Nanobody recognition of Arabidopsis BCAT1

A glutamate on a surface helix, ringed by hydrogen bonds from a nanobody loop, marked this site on the mitochondrial branched-chain-amino-acid aminotransferase 1 (BCAT1) of Arabidopsis thaliana. None of these nanobodies was made or assayed; their structures and binding effects are all predictions.

Target sequence: KIWGFRMHGTKAAASVVEEHVSGAEREDEEYADVDWDNLGFSLVRTDFMFATKSCRDGNFEQGYLSRYGNIELNPAAGILNYGQGLIEGMKAYRGEDGRVLLFRPELNAMRMKIGAERMCMHSPSVHQFIEGVKQTVLANRRWVPPPGKGSLYLRPLLFGSGASLGVAAASEYTFLVFGSPVQNYFKEGTAALNLYVEEVIPRAYLGGTGGVKAISNYGPVLEVMRRAKSRGFSDVLYLDADTGKNIEEVSAANIFLVKGNTIVTPATSGTILGGITRKSIIEIALDLGYKVEERSVPVEELKEAEEVFCTGTAAGVASVGSITFKNTRTEYKVGDGIVTQQLRSILVGIQTGSIQDTKDWVLQIA

Starting nanobody: EVQLLESGGGEVQPGGSLRLSCAASGFTFSVYTISWYRQAPGKQREWVSTIYTGKSTSYAESVKGRFTISRDNAKNTLYLQMSSLRAEDTAVYYCAAGHDHHHTDHWGQGTLVTVKP

Folding the sequences together gives this model.
């Protein structure tokens, strides 16, 4: 595995340089020099990234680790000209027992595959996706925060890298995985979010790409989010494009309402991203004996909720303290001893290995 | 491509039991949410039960306590154990798979269950 050759010749020298750097940093069991108590959700460069490309037939090469760095793209690359790209988001956790864990990585892999079908892209197999993620985490092991200090956020990224001037599917696709240690996605940290209902601009529409994690979905939310934040809100809650009467999701997170023993979330009917945290919270709630309703949710129903929370890989399970619709501000229960906290604690416990994983959701990689 | 094939339907007396099966192929069964639906003659198709990828289950109120949904991911097979059957359970039963978890993208051909006095 570790090569001790490479003193002469062009190809041998390049291989030795890459492996020497990788081997030395991979053998360092200590934590990276990071202020673990002051992590947010800003990019922190790590040591390595995983890369591969599609072959002519659409199959992906085995791939390789390289040092984290810039990528080169032809100016006519499909991602640059036509937005042909997908992202994923997932985390690696360090448990109190020293394990390094991934949470339901096969769902991320499949979501990228489904999104690739929608975007007319070739995608890596489920196995190749997970292998690339595993290699990235292992090569960046010192960047996985200590228990209780956050997680290593992983960004699988698939895009059309082949050049074309016409509106056409790219001839070549690149799959990358890189990571960054993170903690708080919202600057409120553990404090409750304050949302504003956006009535004019929908996030998604039937026939669009809102049900897949396409890169092009995220540029359009920036203006709406900036306006809400300038007014003191954490983010916006979108309504459906068809009627303007039903809630859908936040900019990058799904939403749930707690109504007594019933937990309600908008159905994912093609305009709402099928969040992996959302899927997991639904099952946790069902196992605890809650009713779970996945349906259209009229915006007026927000007044009936006792609690509201958002879910996402980056955000985890985040309490919502208030939602403002038109001129009415509705407040919700927050803090300890509520359903939101119960669900959050179980999810985090499973992800970090402190609660027994009876569902085979956790994959141990170290 | 994706195939869902139901079996196990038939005639049964009120209070009797049946076990329906749905054999799946052409997709990664373990990452899909799978459901049973039914359609009585002249009526709209209605949801019966769902089993999630983590094997959590949910049921329509009309069948709760009488029907049990399960899955065997190694055999790519979904089951519905029906007991205490009633005349109103007479219907064609369909299995359905959702690749986006709550979209029903693929349907089986159905299997007829008849509950007769």
């Amino acid at each position: 595995k570790i090569w001790g050759f490479r003193m002469h010749g062009t190809k041998a020298a390049a291989s030795v340089v890459e492996e020497h750097v990788s081997g030395a940093e991979r053998e360092d069991e200590e934590y990276a020099d990071v202020d673990w108590d002051n992590l947010g959700f800003s990019l922190v460069r790590t040591d390595f990234m995983f890369a591969t490309k599609s072959c002519r037939d659409g199959n992906f090469e085995q791939g390789y680790l390289s040092r984290y760095g810039n990528i080169e793209l032809n100016p006519a690359a499909g991602i640059l000209n036509y937005g042909q790209g997908l992202i994923e988001g997932m985390k690696a956790y360090r448990g109190e027992d020293g394990r390094v864990l991934l949470f339901r990585p096969e769902l991320n892999a499949m979501r990228m595959k489904i999104g690739a079908e929608r975007m007319c892209m070739h995608s890596p197999s489920v196995h190749q996706f997970i292998e690339g993620v595993k290699q990235t985490v292992l090569a960046n092991r010192r960047w996985v925060p200590p228990p209780g200090k956050g997680s290593l956020y992983l960004r699988p990224l698939l895009f059309g890298s082949g050049a074309s001037l016409g509106v056409a599917a790219a001839s070549e696709y690149t799959f990358l995985v890189f990571g960054s240690p993170v903690q708080n996605y919202f600057k409120e940290g553990t404090a409750a979010l304050n949302l504003y209902v956006e009535e004019v601009i929908p996030r998604a529409y039937l026939g669009g790409t809102g049900g897949v994690k396409a890169i092009s979905n995220y540029g359009p939310v920036l203006e709406v989010m900036r306006r809400a934040k300038s007014r003191g809100f954490s983010d916006v809650l979108y309504l459906d494009a068809d009627t303007g009467k039903n809630i859908e999701e936040v900019s990058a997170a799904n939403i749930f309402l707690v109504k007594g023993n019933t937990i309600v979330t908008p159905a994912t009917s093609g305009t709402i991203l099928g969040g992996i945290t959302r899927k997991s919270i639904i099952e946790i709630a069902l196992d605890l004996g809650y009713k779970v309703e996945e349906r259209s949710v009229p915006v007026e129903e927000l007044k009936e909720a006792e609690e509201v929370f958002c879910t996402g890989t980056a955000a985890g399970v985040a309490s919502v303290g208030s939602i403002t619709f038109k001129n009415t501000r509705t407040e919700y229960k927050v803090g300890d001893g509520i359903v939101t906290q119960q669900l959050r604690s179980i999810l985090v416990g499973i992800q970090t290995g402190s609660i027994q994983d009876t569902k085979d959701w956790v994959l141990q990689i170290a | 491509e994706v195939q869902l094939l139901e079996s196990g339907g038939g005639e049964v007396q009120p209070g009797g039991s049946l076990r329906l099966s749905c054999a799946a192929s052409g997709f990664t069964f373990s990452v899909y949410t799978i459901s049973w639906y039914r359609q009585a003659p002249g009526k709209q198709r209605e949801w019966v039960s769902t089993i999630y990828t983590g094997k959590s289950t949910s049921y329509a109120e009309s069948v709760k306590g009488r029907f049990t949904i399960s899955r065997d991911n190694a055999k790519n097979t979904l089951y519905l154990q029906m007991s205490s059957l009633r005349a109103e359970d007479t219907a064609v039963y369909y299995c359905a798979a959702g690749h986006d978890h709550h979209h029903t993208d693929h349907w089986g051909q159905g299997t007829l269950v008849t509950v007769k006095p």

Numbering runs sequentially along each chain, without antibody conventions. The nanobody's CDR2 held that glutamate, target Glu283, through residues Thr53 to Ser56, while CDR1 and CDR3 rested on neighbouring surface. Each round mutated the baseline, the best design up to that point.

Round 1. The mutations Y52Q in CDR2 and H99Y and H101A in CDR3 were together predicted to destabilize the complex. Tyr52 had lain against target Ile282, Glu283 and Leu286 and hydrogen-bonded to Glu294, whereas glutamine only grazed the surface. Tyr99 reached more of the target than histidine had, and position 101 made no lasting contact in either form. Losing the ring at 52 may have outweighed the gains, but the nanobody also shifted, and no single mutation could be blamed. The starting design remained the baseline.

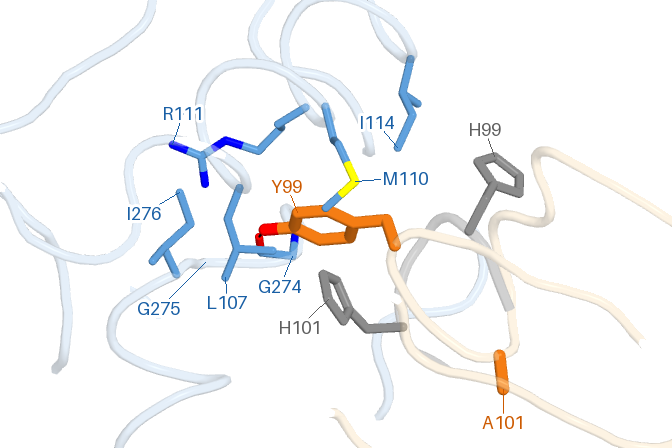
H99Y and H101A with target Leu107, Met110, Arg111 and Ile114, showing old side chains in gray, new ones in orange and target residues in blue. The close-ups each come from a single predicted structure, whose polar contacts are dashed; the text follows the consensus of the predictions, so the two can differ.

Round 2. Combining V31L and T33D in CDR1 with H101R was predicted to stabilize the complex, and all three were carried forward. Thr33 had lacked a steady partner, but Asp33 formed a salt bridge with Lys279 on the target helix. Leu31 kept valine's contact with target Met110 and exchanged Leu107 for Glu106, while Arg101 merely brushed target Glu294. The backbone of binder His99 also gained a hydrogen bond to Lys279. The new charge pair seemed the likeliest contributor, although this round did not isolate it.

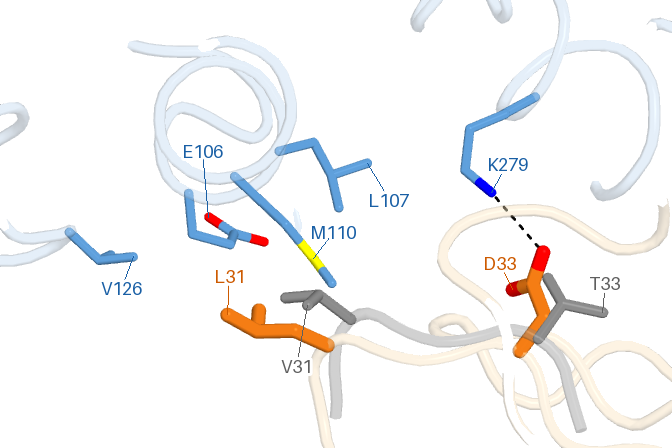
V31L and T33D with target Glu106, Leu107, Met110 and Lys279.

Round 3. D33T and R101H, joined by K55R in CDR2, were predicted to destabilize the complex severely. In the baseline, Asp33 had paired with target Lys279, and Lys55 had bonded to target Glu283 through its backbone. The variant could not be placed reliably on the target, so its contacts were unknown, and it was set aside.

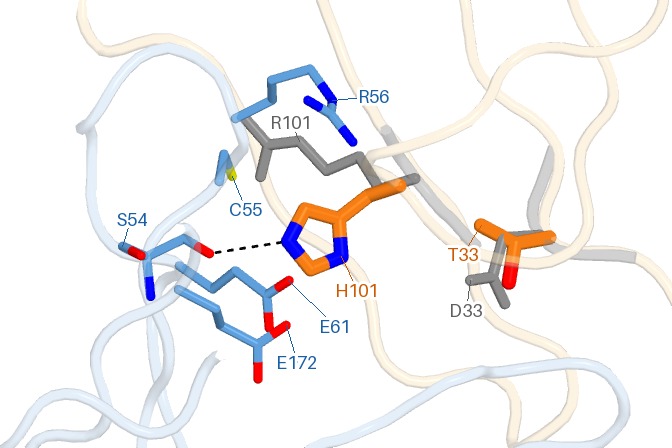
R101H and D33T with target Ser54, Cys55 and Arg56, the old binder superimposed on the new pose.

Round 4. A large destabilization was predicted for D33T and R101H combined with Y52F. Phenylalanine retains the ring of Tyr52 but lacks the hydroxyl suited to bonding with target Glu294. With no trustworthy binding orientation, the cost of that change could not be separated from the other two. The baseline stood.

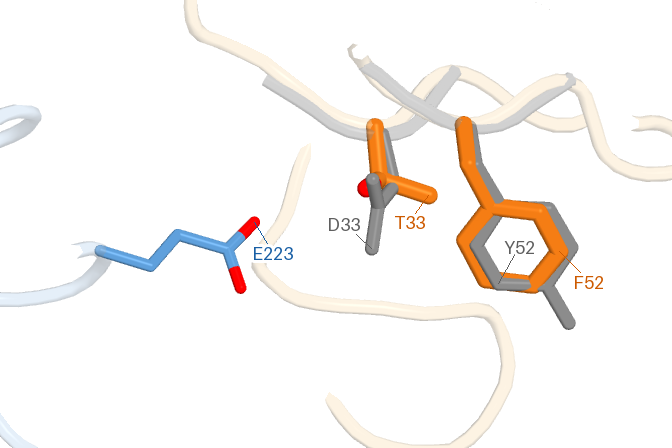
Y52F and D33T with target Glu223, the old binder overlaid on the new pose.

Round 5. D33T, K55N and R101H were predicted to destabilize the complex greatly and were not kept. The nanobody's placement was again uncertain. Asparagine, like arginine, could in principle supply the backbone bond from position 55 to target Glu283, so suspicion fell more on the recurring mutations.

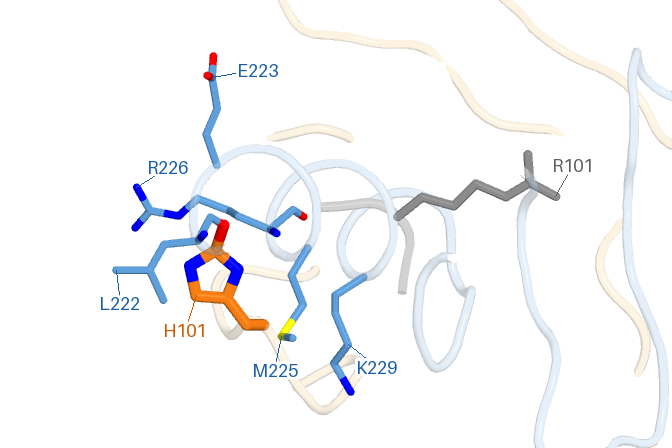
R101H with target Leu222, Glu223 and Arg226, the old binder aligned to the new pose.

Round 6. With D33T, T57P and R101H, the predicted complex was far less stable, leaving the baseline unchanged. Thr57 in CDR2 had only skimmed target Leu286, and proline may have constrained the loop, but no dependable pose emerged. Rounds 3 to 6 together suggested that removing Asp33 and Arg101 was costly. That was an incomplete explanation, since the starting design had adopted a pose without either.

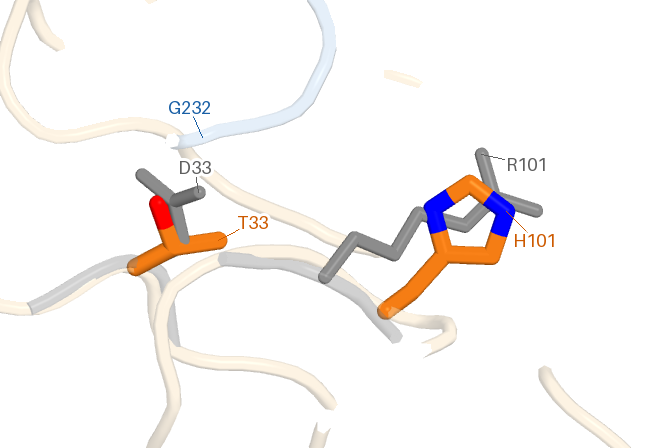
D33T and R101H with target Gly232, the old binder laid over the new pose.

Round 7. H99Y alone was predicted to stabilize the complex strongly and entered the baseline. Histidine had packed only against target Ile114. Tyrosine extended that packing to Met110, Arg111, Gly274 and Lys279, hydrogen-bonded to the backbone of Gly274, and preserved its own backbone bond to Lys279. Its larger ring and terminal hydroxyl apparently suited the space between the target's helices and the adjoining loop. The same mutation had been part of round 1, a reminder that a combination can conceal a useful change.

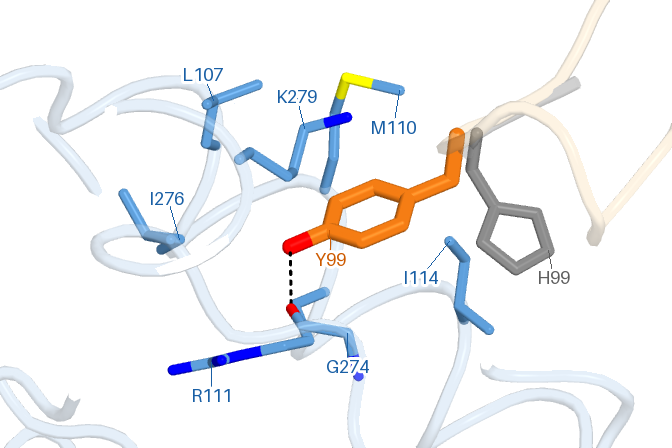
H99Y with target Met110, Arg111, Ile114, Gly274 and Lys279.

Round 8. D33W brought a large predicted destabilization and was rejected. Tryptophan lay against target Lys279 and Glu294 but could not replace the salt bridge. Hydrogen bonds from binder Tyr52 to Glu294 and from binder Tyr99 to Gly274 also disappeared, although Tyr99 found the backbone of target Leu107. Position 33 appeared to need a compact, negative partner for the lysine more than added bulk.

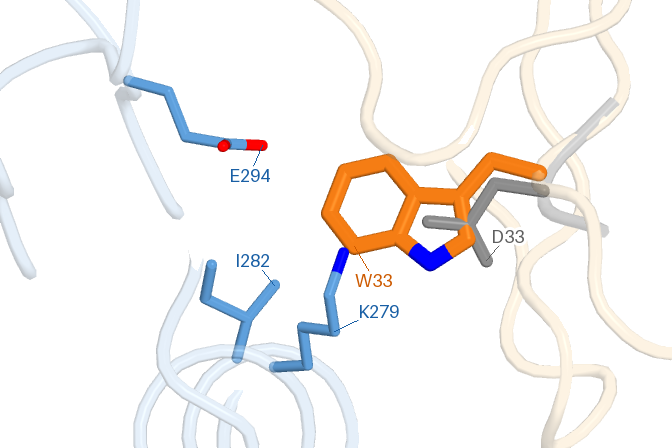
D33W with target Lys279, Ile282 and Glu294.

Round 9. S58D, in CDR2, left the predicted stability essentially unchanged. Aspartate rested on target Leu286 as serine had, and its charge found no partner. Elsewhere, binder Leu31 lost contact with target Met110. The baseline kept serine.

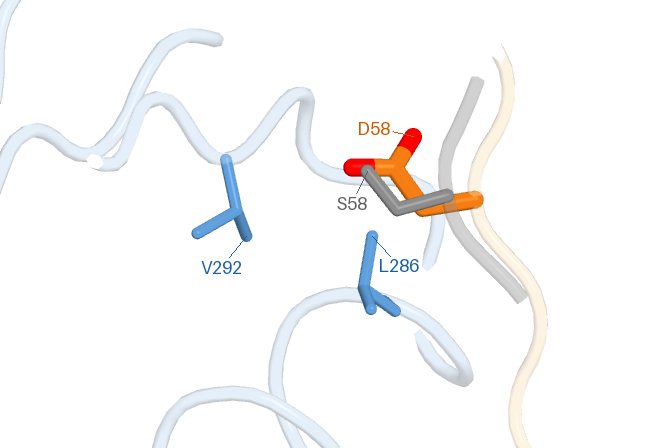
S58D with target Leu286 and Val292.

Round 10. Y99L was predicted to destabilize the complex sharply, so tyrosine stayed. Leucine retained the contact with target Ile114 and the backbone bond to Lys279, but gave up the wider packing and the bond to Gly274. Hydrophobic character alone seemed insufficient without tyrosine's reach and polar tip.

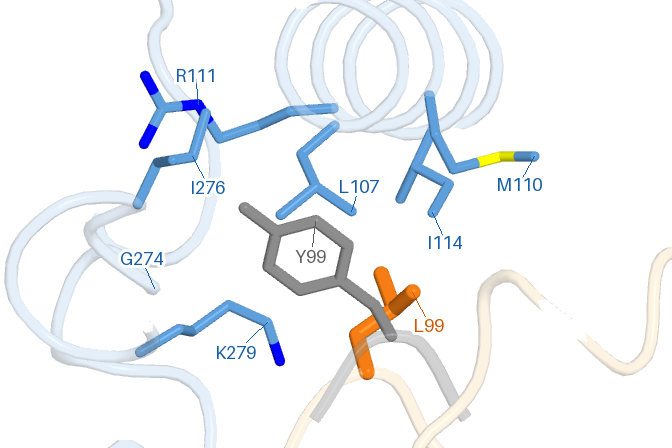
Y99L with target Met110, Arg111, Ile114 and Gly274.

Round 11. For S58N, the prediction was a more stable complex, which became the baseline. Asparagine kept serine's packing against target Leu286 and added a hydrogen bond to the backbone of Val292, in a target strand. The similarly sized aspartate had made no such bond, suggesting that the amide's ability to donate a hydrogen bond was what mattered.

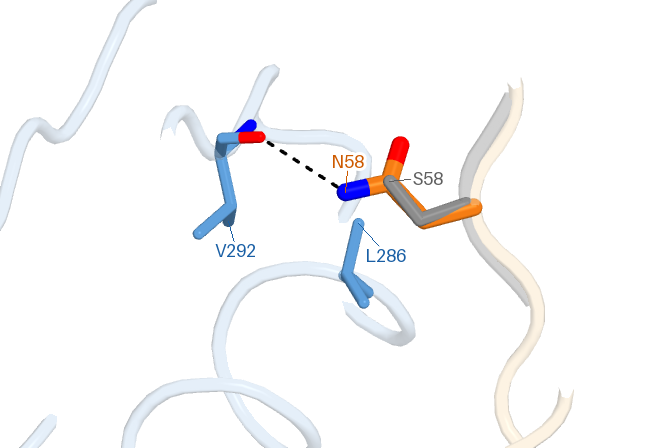
S58N with target Leu286 and Val292.

Round 12. T53D and N58I in CDR2, with D100Q in CDR3, were predicted to destabilize the complex greatly, and none was retained. Thr53 had hydrogen-bonded to target Arg104; aspartate formed salt bridges with Arg104 and Lys279 but sat close to the like charge of Glu283. Ile58 lost the bond to target Val292 and scarcely reached Leu286. Gln100 traded a hydrogen bond to target Thr268 for packing against Gly274 and Lys279. Binder Glu61 also lost its salt bridge to Lys291, and Tyr99 its bond to Gly274. Repulsion and lost polar contacts plausibly outweighed the new charge pairs, though each mutation's share was unresolved.

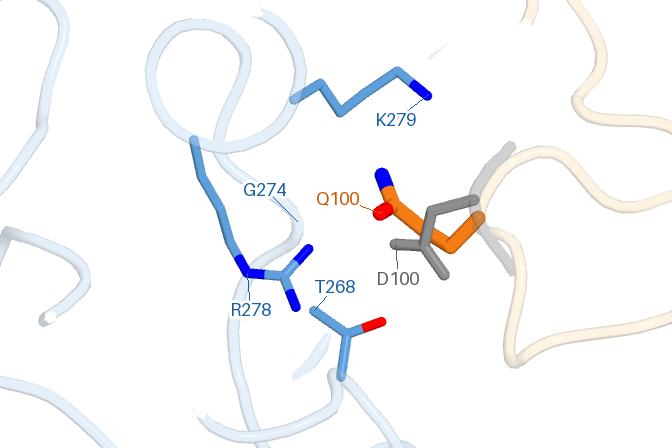
D100Q with target Thr268, Gly274, Arg278 and Lys279.

Round 13. Y99M lowered the predicted stability of the complex and was dropped. Methionine held on to target Met110 and Ile114 and the backbone bond to Lys279, but lost tyrosine's other packing and its bond to Gly274. The penalty was milder than leucine's had been on the earlier baseline, perhaps because the longer side chain still reached Met110.

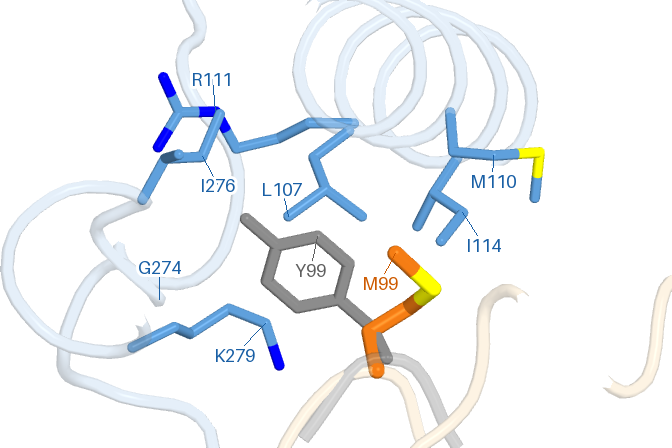
Y99M with target Met110, Ile114, Gly274 and Lys279.

Round 14. Paired mutations L31Y and R101V were predicted to destabilize the complex, and the baseline held. Tyr31 added target Met110 and Val126 to leucine's contact with Glu106. Val101 still touched target Glu294 but lacked the hydrogen bond that arginine had by then formed with its backbone. That loss may have exceeded any benefit at 31, although neither mutation was examined alone.

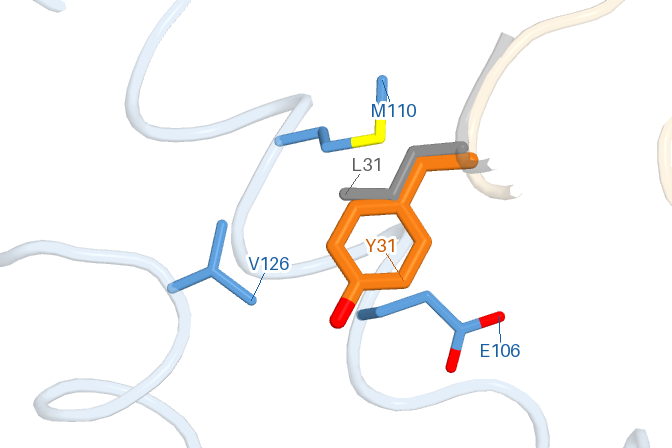
L31Y with target Glu106, Met110 and Val126.

The best design overall came from round 11 and carried V31L, T33D, S58N, H99Y and H101R. Its interface was modelled with confidence, and its complex was predicted to be far more stable than the starting one.

Final nanobody: EVQLLESGGGEVQPGGSLRLSCAASGFTFSLYDISWYRQAPGKQREWVSTIYTGKSTNYAESVKGRFTISRDNAKNTLYLQMSSLRAEDTAVYYCAAGYDRHHTDHWGQGTLVTVKP

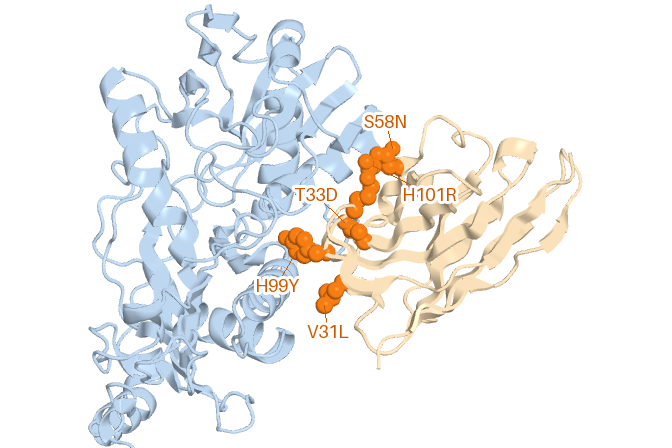
The whole final complex, with the target in pale blue, the binder in pale orange and side chains that differ from the start as orange spheres.

The predictions favored three binder features most clearly: aspartate at 33 opposite target Lys279, tyrosine at 99 spanning Met110, Ile114 and the Gly274 backbone, and asparagine at 58 bonding to the Val292 backbone. Around these, the best design kept Tyr52 against the target helix, Gly54 to Ser56 around Glu283, and Arg101 on Glu294, though their individual contributions were not established. The predictions argued against a bulky neutral residue at 33, aliphatic replacements at 99 and, more tentatively, an acid at 53 beside target Glu283.